Nanobody variants against DNA-3-methyladenine glycosylase II

The target is DNA-3-methyladenine glycosylase II from Alphaproteobacteria: MTEFILTESEIRRRLDLLAEDCPHVAAAVKLVGYPAERRGTQGFQTFMQVIVGQQLSVKAAATIRGRVEALVGDPANPDSYDKVTDEQLRGAGLSWQKISYARSLVETVRDGTLDVDALPHMSDDDAIAAITAVKGLGVWSAHMYLMFSLGRPDIWPVGDLAVRVGAGRIVGHAERPTEKEALTIGERWKPHRSAIALLAWHYYSNAPAIGD

The starting binder is a 126-residue nanobody: EVQLVESGGGLVQPGGSLRLSCAASGFSLGSIQSIHWVRRAPGKGEELVARIILYNGVTYYADSVKGRFTISADISKNTAYLQMNSLRVEDTAVYYCARRVAYFDLAFGPRVEDHWGQGTLVTVSS

This is the structural model for those sequences.
Amino acid sequence: MTEFILTESEIRRRLDLLAEDCPHVAAAVKLVGYPAERRGTQGFQTFMQVIVGQQLSVKAAATIRGRVEALVGDPANPDSYDKVTDEQLRGAGLSWQKISYARSLVETVRDGTLDVDALPHMSDDDAIAAITAVKGLGVWSAHMYLMFSLGRPDIWPVGDLAVRVGAGRIVGHAERPTEKEALTIGERWKPHRSAIALLAWHYYSNAPAIGD
Amino acid sequence: EVQLVESGGGLVQPGGSLRLSCAASGFSLGSIQSIHWVRRAPGKGEELVARIILYNGVTYYADSVKGRFTISADISKNTAYLQMNSLRVEDTAVYYCARRVAYFDLAFGPRVEDHWGQGTLVTVSS
């Protein structure tokens, strides 16, 4: 069954269970409180928004997404991209590489290679494989979609620097964990690693910083 | 547009008290993740003094100020405060208020942005 599990109450419940056996988790929750539920959208438009927004600032991504969506008119429909040229997409602010990824996404959804409506019903491994088969979408994109759009409870996104730094600080790791070290650190938290990833981001976000 | 204006600094004797204010404009305190007070003392780097997470009220205090300083926020006045009691010479610093806004974007996951005030000078001396 594929319902969205990472609700506010489930995040709290899972962190409370982990805190019973892990003093580090208990101390972290006491220090920074519980992370909030975050719920993303699903579907073709969502994946297109991811591709368009990659490697941009939040403001730049919003601007360019808005231009592209206005240009195509019906951004939830892959067929809406047939009426715009690559030059028009370039004028909206997409790089040529992103245009290639956008066209590939349209074709991949149309031909059924990526069945966006089936993703909620797949296992984590199958959904990750399906998403990463799309040109321009990697493991990071798959983890974000699974955690935030599908609400999967045991995603451990060690490619994320904030997750690694947050997790390391929670357990008192002397240095910034590598991806391999973070994988090892996270083993203790199965099958609730999405809740811990949220706590790690929350902990990292509430660490002091000036001047950045 | 977004502004944080600190006030309430000044000269005070050791053992005295001051209340710093951080008046926000261009946004609501109810809409952000947290408010921080940070100080920069002569010859030292920056130190997080206190933080309040606005949606749940959870606070943090540096060990150097714990028990003496209290952070609070008044959403209705759109103002955050730092009550500083039992002041010591080593509390002399420029005190900055900062807001932290959390965003979410599927391309990058959770993100934060920080915005800083101009600072207010607190001098503790005889």

The site is largely helical. The binder's CDR1 and CDR2 loops sit around target V32 and N206. Its CDR3 lies across a mostly nonpolar surface that includes target V50, M144, F148 and W201, with the charged R65 nearby.

Every structure is computed, and every effect comes from comparing predicted interfaces, not from measurement. Numbering is sequential along each chain rather than by an antibody scheme. Each mutation is made in the working design, the best binder up to that point.

Could S34->Y boost affinity for the target? No, it is predicted to reduce binding. In CDR1, serine only grazes target N206. Tyrosine packs against that residue, but binder Q33 loses its hydrogen bond to it, suggesting that the ring crowds a useful polar contact.

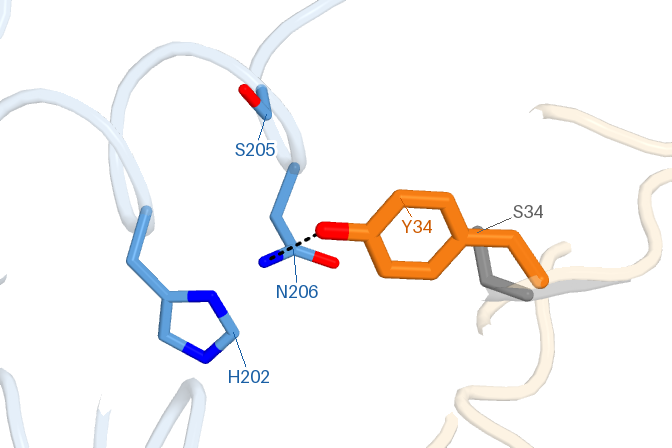
S34->Y beside target H202, S205 and N206, with the old side chain gray, the new one orange and target residues blue. Here and below, any dashes link polar atoms that lie close in one sampled model; some don't hold up in repeat predictions, and the text doesn't count them.

Does G109->Y reduce binding? Yes, predicted binding falls sharply. This CDR3 glycine lightly touches target W140 and M144, and with tyrosine the binder cannot be placed reliably. There may be no room for a ring.

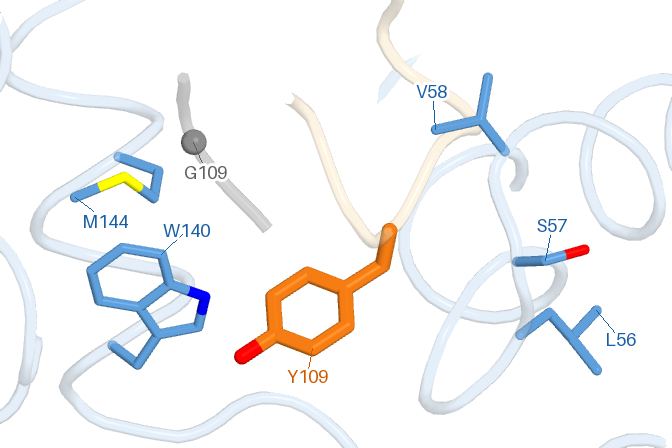
G109->Y laid onto the earlier pose, near target L56, W140 and M144.

Put plainly, does F108->Y help or harm binding? Neither, really, in the prediction. The CDR3 phenylalanine rests against target G53 and L56, whereas tyrosine rests against target V58. Either aromatic ring seems acceptable, and the working design keeps F108.

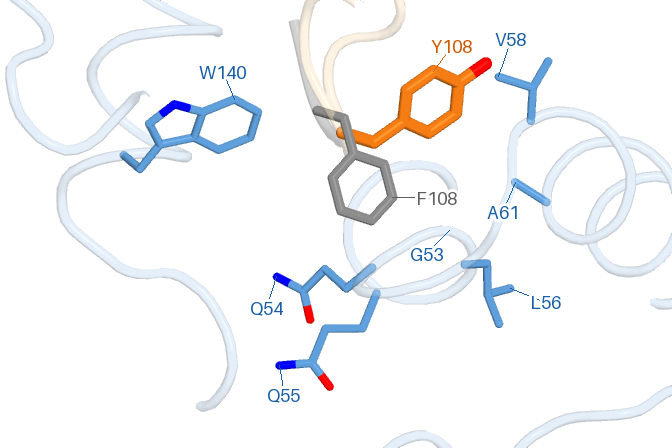
F108->Y among target G53, L56, V58 and A61.

Is the G109->R variant a poorer binder than the working design? Yes, it is predicted to be far poorer. Where glycine sat close to target W140 and M144, arginine leaves no dependable pose. As with tyrosine, bulk may be the problem, or the loop may need glycine's backbone freedom.

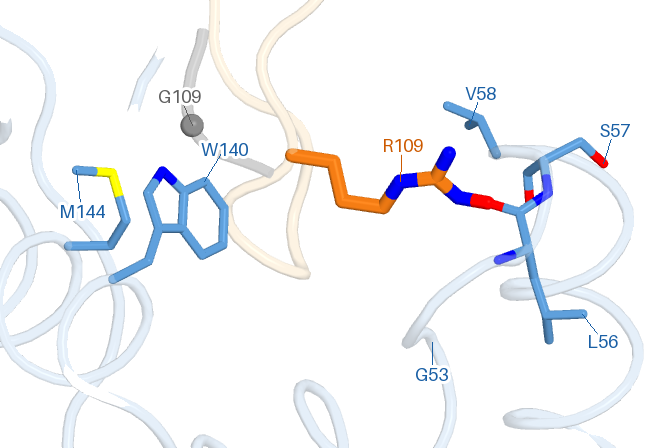
G109->R near target L56, V58, W140 and M144.

If the L106->I variant were made, would it lose grip on the target? No, its grip is expected to stay about the same. In CDR3, leucine contacts target M144 and F148, while isoleucine contacts target T46, V50 and M144. Binder I53 also picks up target H202. One nonpolar fit appears to replace another, and L106 stays.

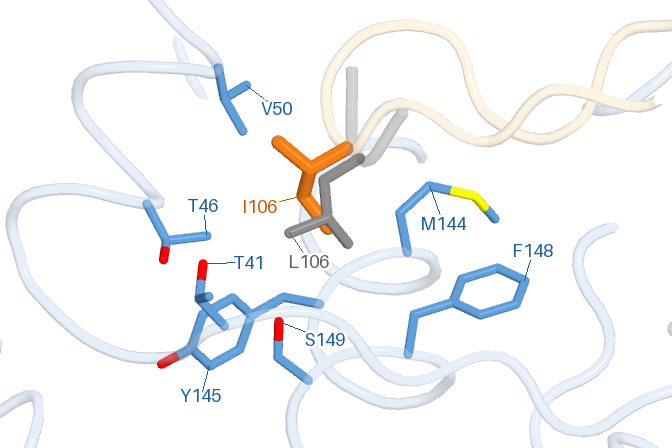
L106->I with target T46, V50, M144 and F148.

Could Q33->R strengthen binding? No, it is expected to weaken it. The CDR1 glutamine hydrogen-bonds to target N206, while the arginine variant has an uncertain placement. A longer, charged side chain may be unable to reproduce the neutral amide's bond.

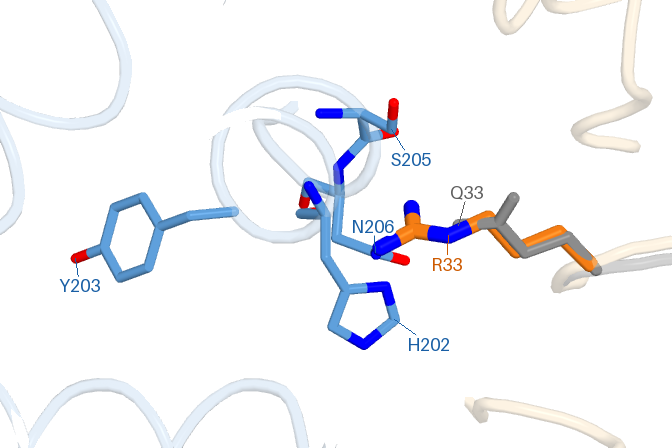
Q33->R laid onto the earlier pose, beside target H202, S205 and N206.

Does L106->T reduce binding? Yes, computed binding drops. Leucine lies against target M144 and F148, but no trustworthy pose emerges with threonine. Since isoleucine is tolerated, threonine is probably too small or too polar for this patch.

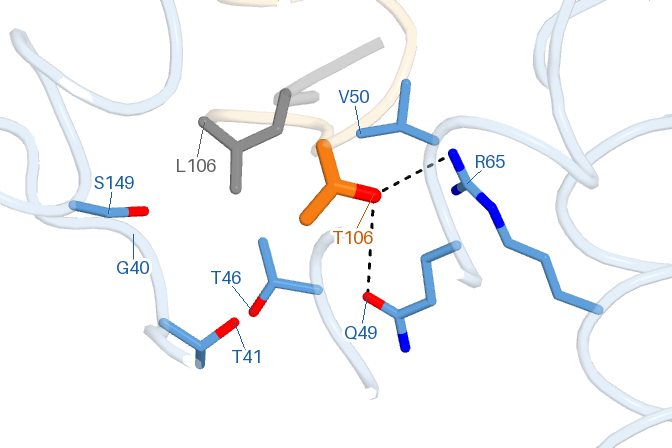
L106->T near target T46, Q49, V50 and S149.

Does P110->L help or harm binding? It helps, by prediction, and joins the working design. The CDR3 proline contacts target F148 and W201, whereas leucine contacts target W201 and Y204. Binder Q33 also gains a hydrogen bond to target S205, and binder Y55 meets target P35. The longer nonpolar side chain plausibly fits these aromatic residues better.

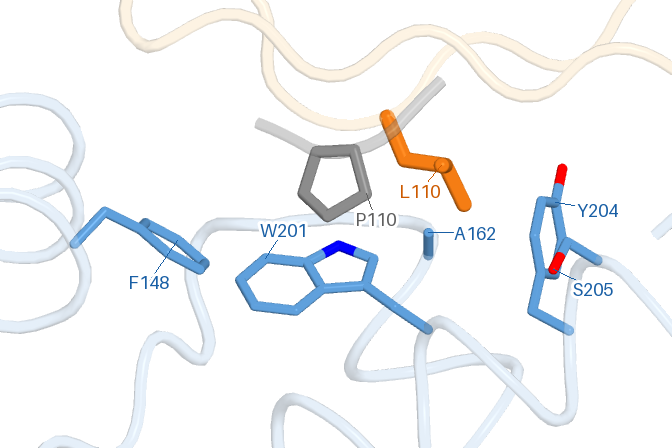
P110->L with target F148, W201 and Y204.

Is the I53->S variant a poorer binder than the working design? Yes, much poorer as modelled. Isoleucine in CDR2 packs against target V32 and N206, while serine makes no lasting contact. Binder Q33 also loses its bond to target S205, and binder R111 leaves target V58. The nonpolar bulk at 53 may help seat the other loops.

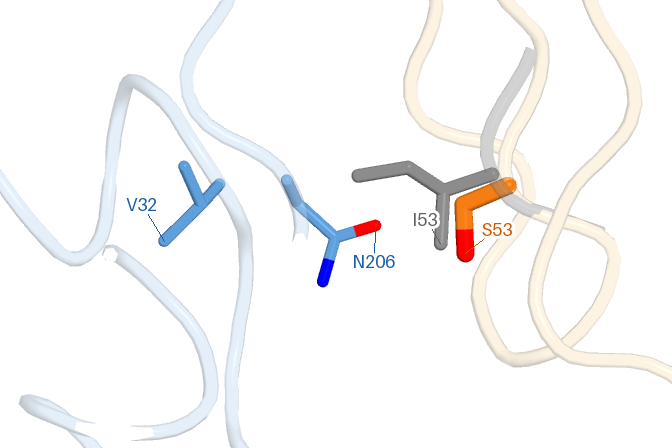
I53->S beside target V32 and N206.

If the R51->T variant were made, would it lose grip? Yes, its predicted grip loosens. The CDR2 arginine hydrogen-bonds to the backbone of target N206, but threonine merely brushes target P208. Packing also disappears between binder Y55 and target A36, and between binder V58 and target V32. Threonine is presumably too short to reach that backbone.

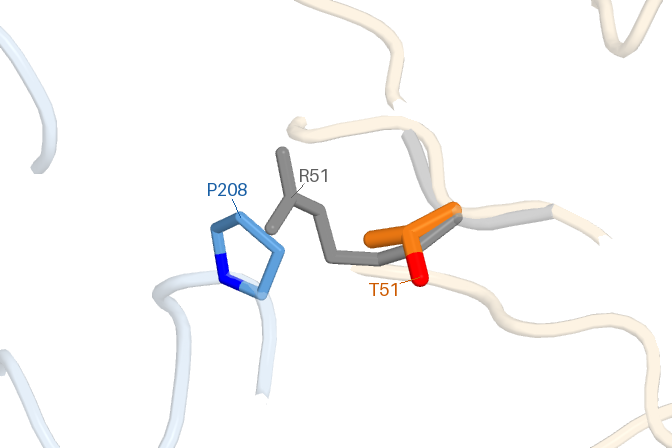
R51->T near target P208, with the old binder laid onto the new pose.

Could Q33->P boost affinity? No, predicted affinity drops steeply. Glutamine hydrogen-bonds to target S205 and N206 and packs against the latter, while proline keeps only the packing. Binder Y55 loses target P35 and A36, and binder N56 loses its bond to the backbone of target V32. Proline cannot donate a hydrogen bond and may also distort CDR1.

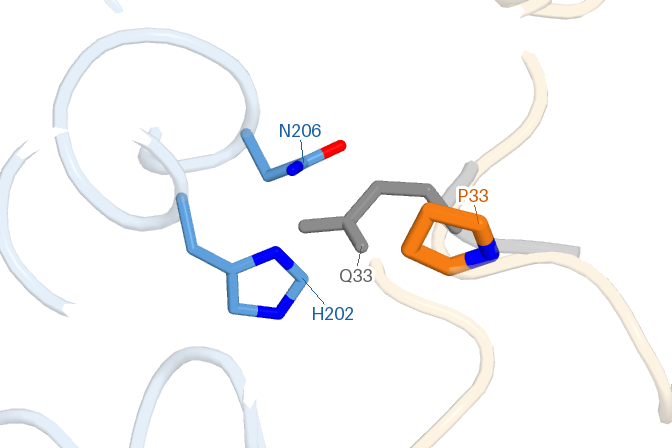
Q33->P near target H202 and N206, with the old binder laid onto the new pose.

Does D105->E reduce binding? Yes, the predicted loss is large. The CDR3 aspartate forms a salt bridge with target R65, and the glutamate variant finds no convincing pose. The charge is unchanged, so side-chain length appears to matter here.

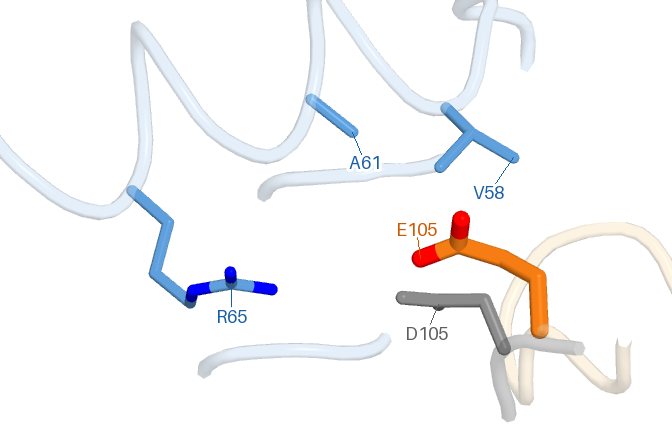
D105->E with target V58, A61 and R65.

In plain terms, does L106->G help or harm? It harms predicted binding severely. Glycine removes the side chain that lay against target M144 and F148, and the binder's position becomes uncertain. Taken with isoleucine and threonine, this suggests that the position needs nonpolar bulk.

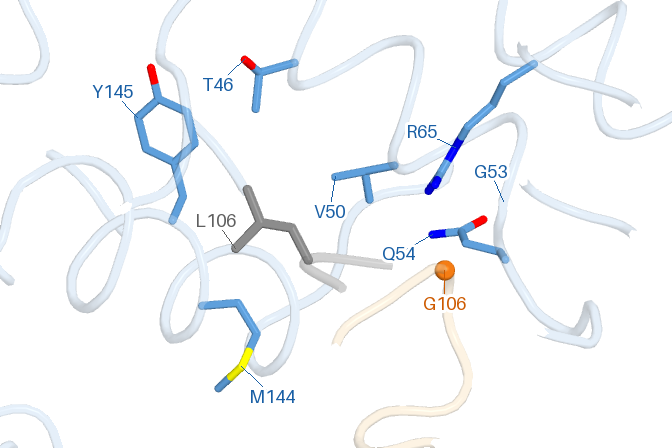
L106->G laid onto the earlier pose, near target T46, V50 and M144.

Is the S34->N variant a poorer binder than the working design? No, it is predicted to be better, and it is carried forward. Serine's glancing contact with target N206 becomes a hydrogen bond. Binder R51 also gains a bond to the backbone of target L31, and binder L110 reaches target A162. Asparagine seems to add reach without tyrosine's bulk.

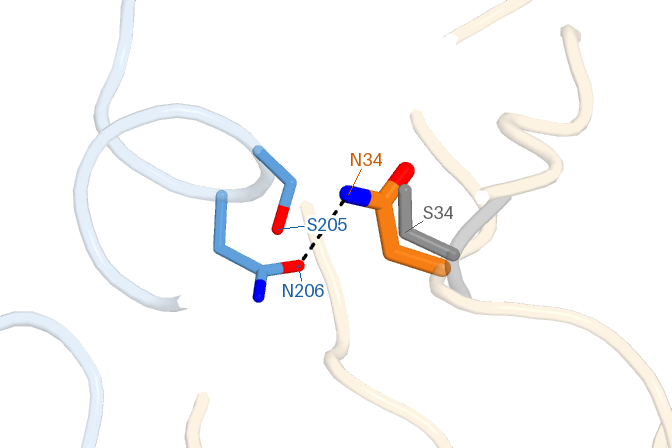
S34->N beside target S205 and N206.

If the L110->G variant were made, would it lose grip? Yes, its grip is expected to loosen. Leucine sits against target A162, W201 and Y204, while glycine only skims target D160 and W201. This supports the idea that filling the space beside those rings is useful.

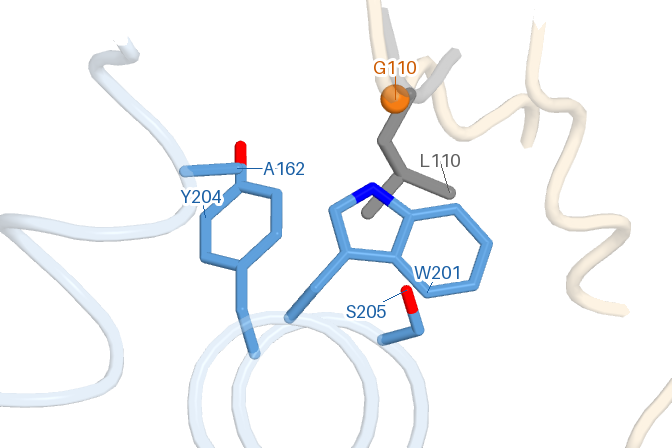
L110->G with target A162, W201 and Y204.

Could N34->Q strengthen binding? No, computed binding weakens. The hydrogen bond to target N206 gives way to faint contact with target S205 and N206, and binder I53 loses its packing against target H202. Glutamine offers the same amide one carbon farther out, apparently too far for this bond.

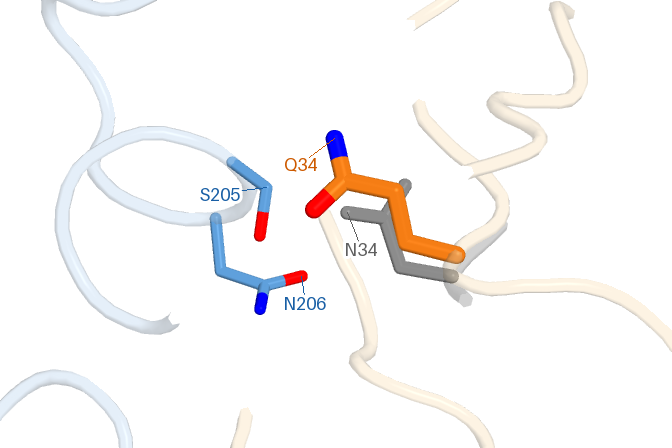
N34->Q beside target S205 and N206.

Does I32->Q reduce binding? No, it increases predicted binding and enters the working design. The CDR1 isoleucine has no consistent contact with the target, and glutamine only just reaches target A36 and R38. Such light contacts do not explain the gain.

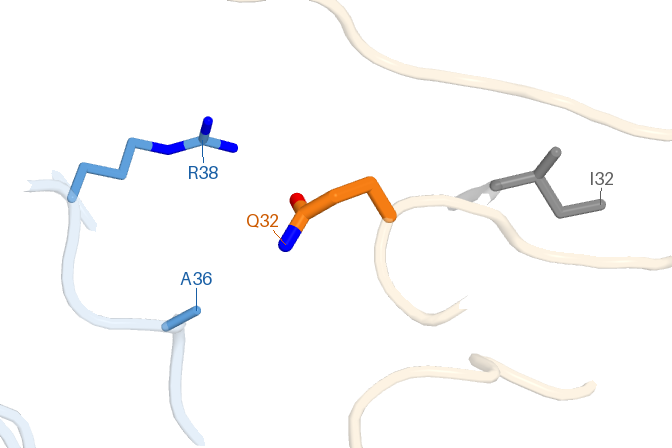
I32->Q near target A36 and R38.

Does A107->G help or harm binding? Neither, as predicted binding stays about level. The CDR3 alanine packs against target V50 and G53, while glycine lightly touches those and target Q54, Q55, R65 and W140. Binder F104 gains packing against target M144, and binder R111 bonds to the backbone of target L56, perhaps offsetting the lost methyl group. The working design keeps A107.

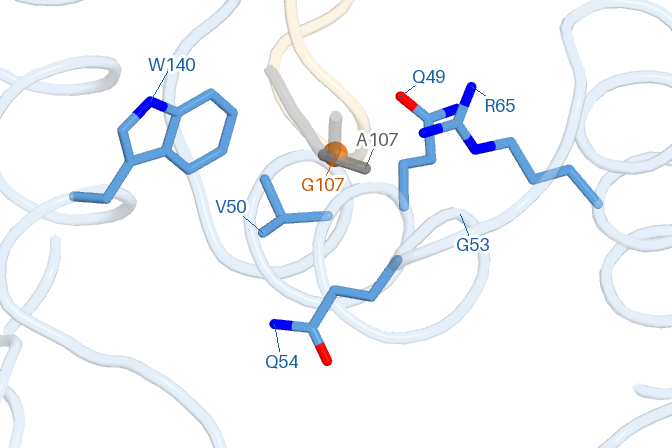
A107->G among target V50, G53, Q54, R65 and W140.

The best design overall carries I32->Q/S34->N/P110->L, has a confidently modelled interface, and is predicted to bind far better than the start: EVQLVESGGGLVQPGGSLRLSCAASGFSLGSQQNIHWVRRAPGKGEELVARIILYNGVTYYADSVKGRFTISADISKNTAYLQMNSLRVEDTAVYYCARRVAYFDLAFGLRVEDHWGQGTLVTVSS

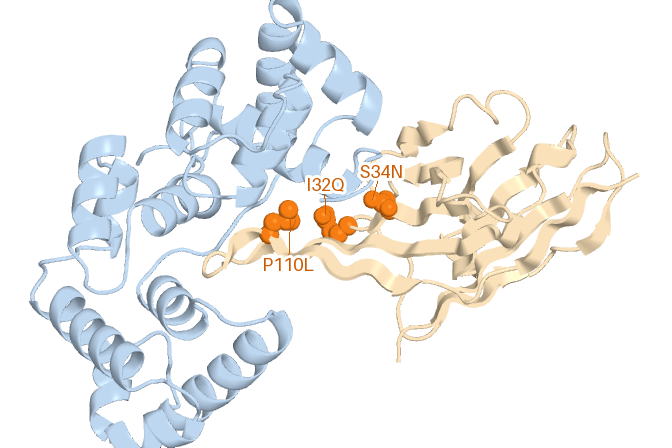
The final complex, with the target pale blue, the binder pale orange and the side chains that differ from the start as orange spheres.

What does this target want from a binder? In CDR3, the predictions favor sizeable nonpolar side chains: leucine at 110 against target A162, W201 and Y204, and leucine or isoleucine at 106 beside target M144. They also favor glycine at binder position 109 and aspartate at 105, which pairs with target R65. Binder position 107 accepts alanine or glycine, and 108 accepts phenylalanine or tyrosine.

Around target S205 and N206, the predictions favor neutral amides of particular lengths, with glutamine at binder position 33 and asparagine at 34. In CDR2 they favor R51 for bonding to the target backbone and I53 for packing against target V32. Glutamine is preferred to isoleucine at binder position 32, for reasons that remain unclear.

The changes to avoid in the binder, by these predictions, are bulky residues at 109, small or polar ones at 53 and 106, glycine at 110, threonine at 51, arginine or proline at 33, and tyrosine at 34. Even one extra carbon, as in D105->E or N34->Q, is predicted to cost binding where a polar contact is already in place.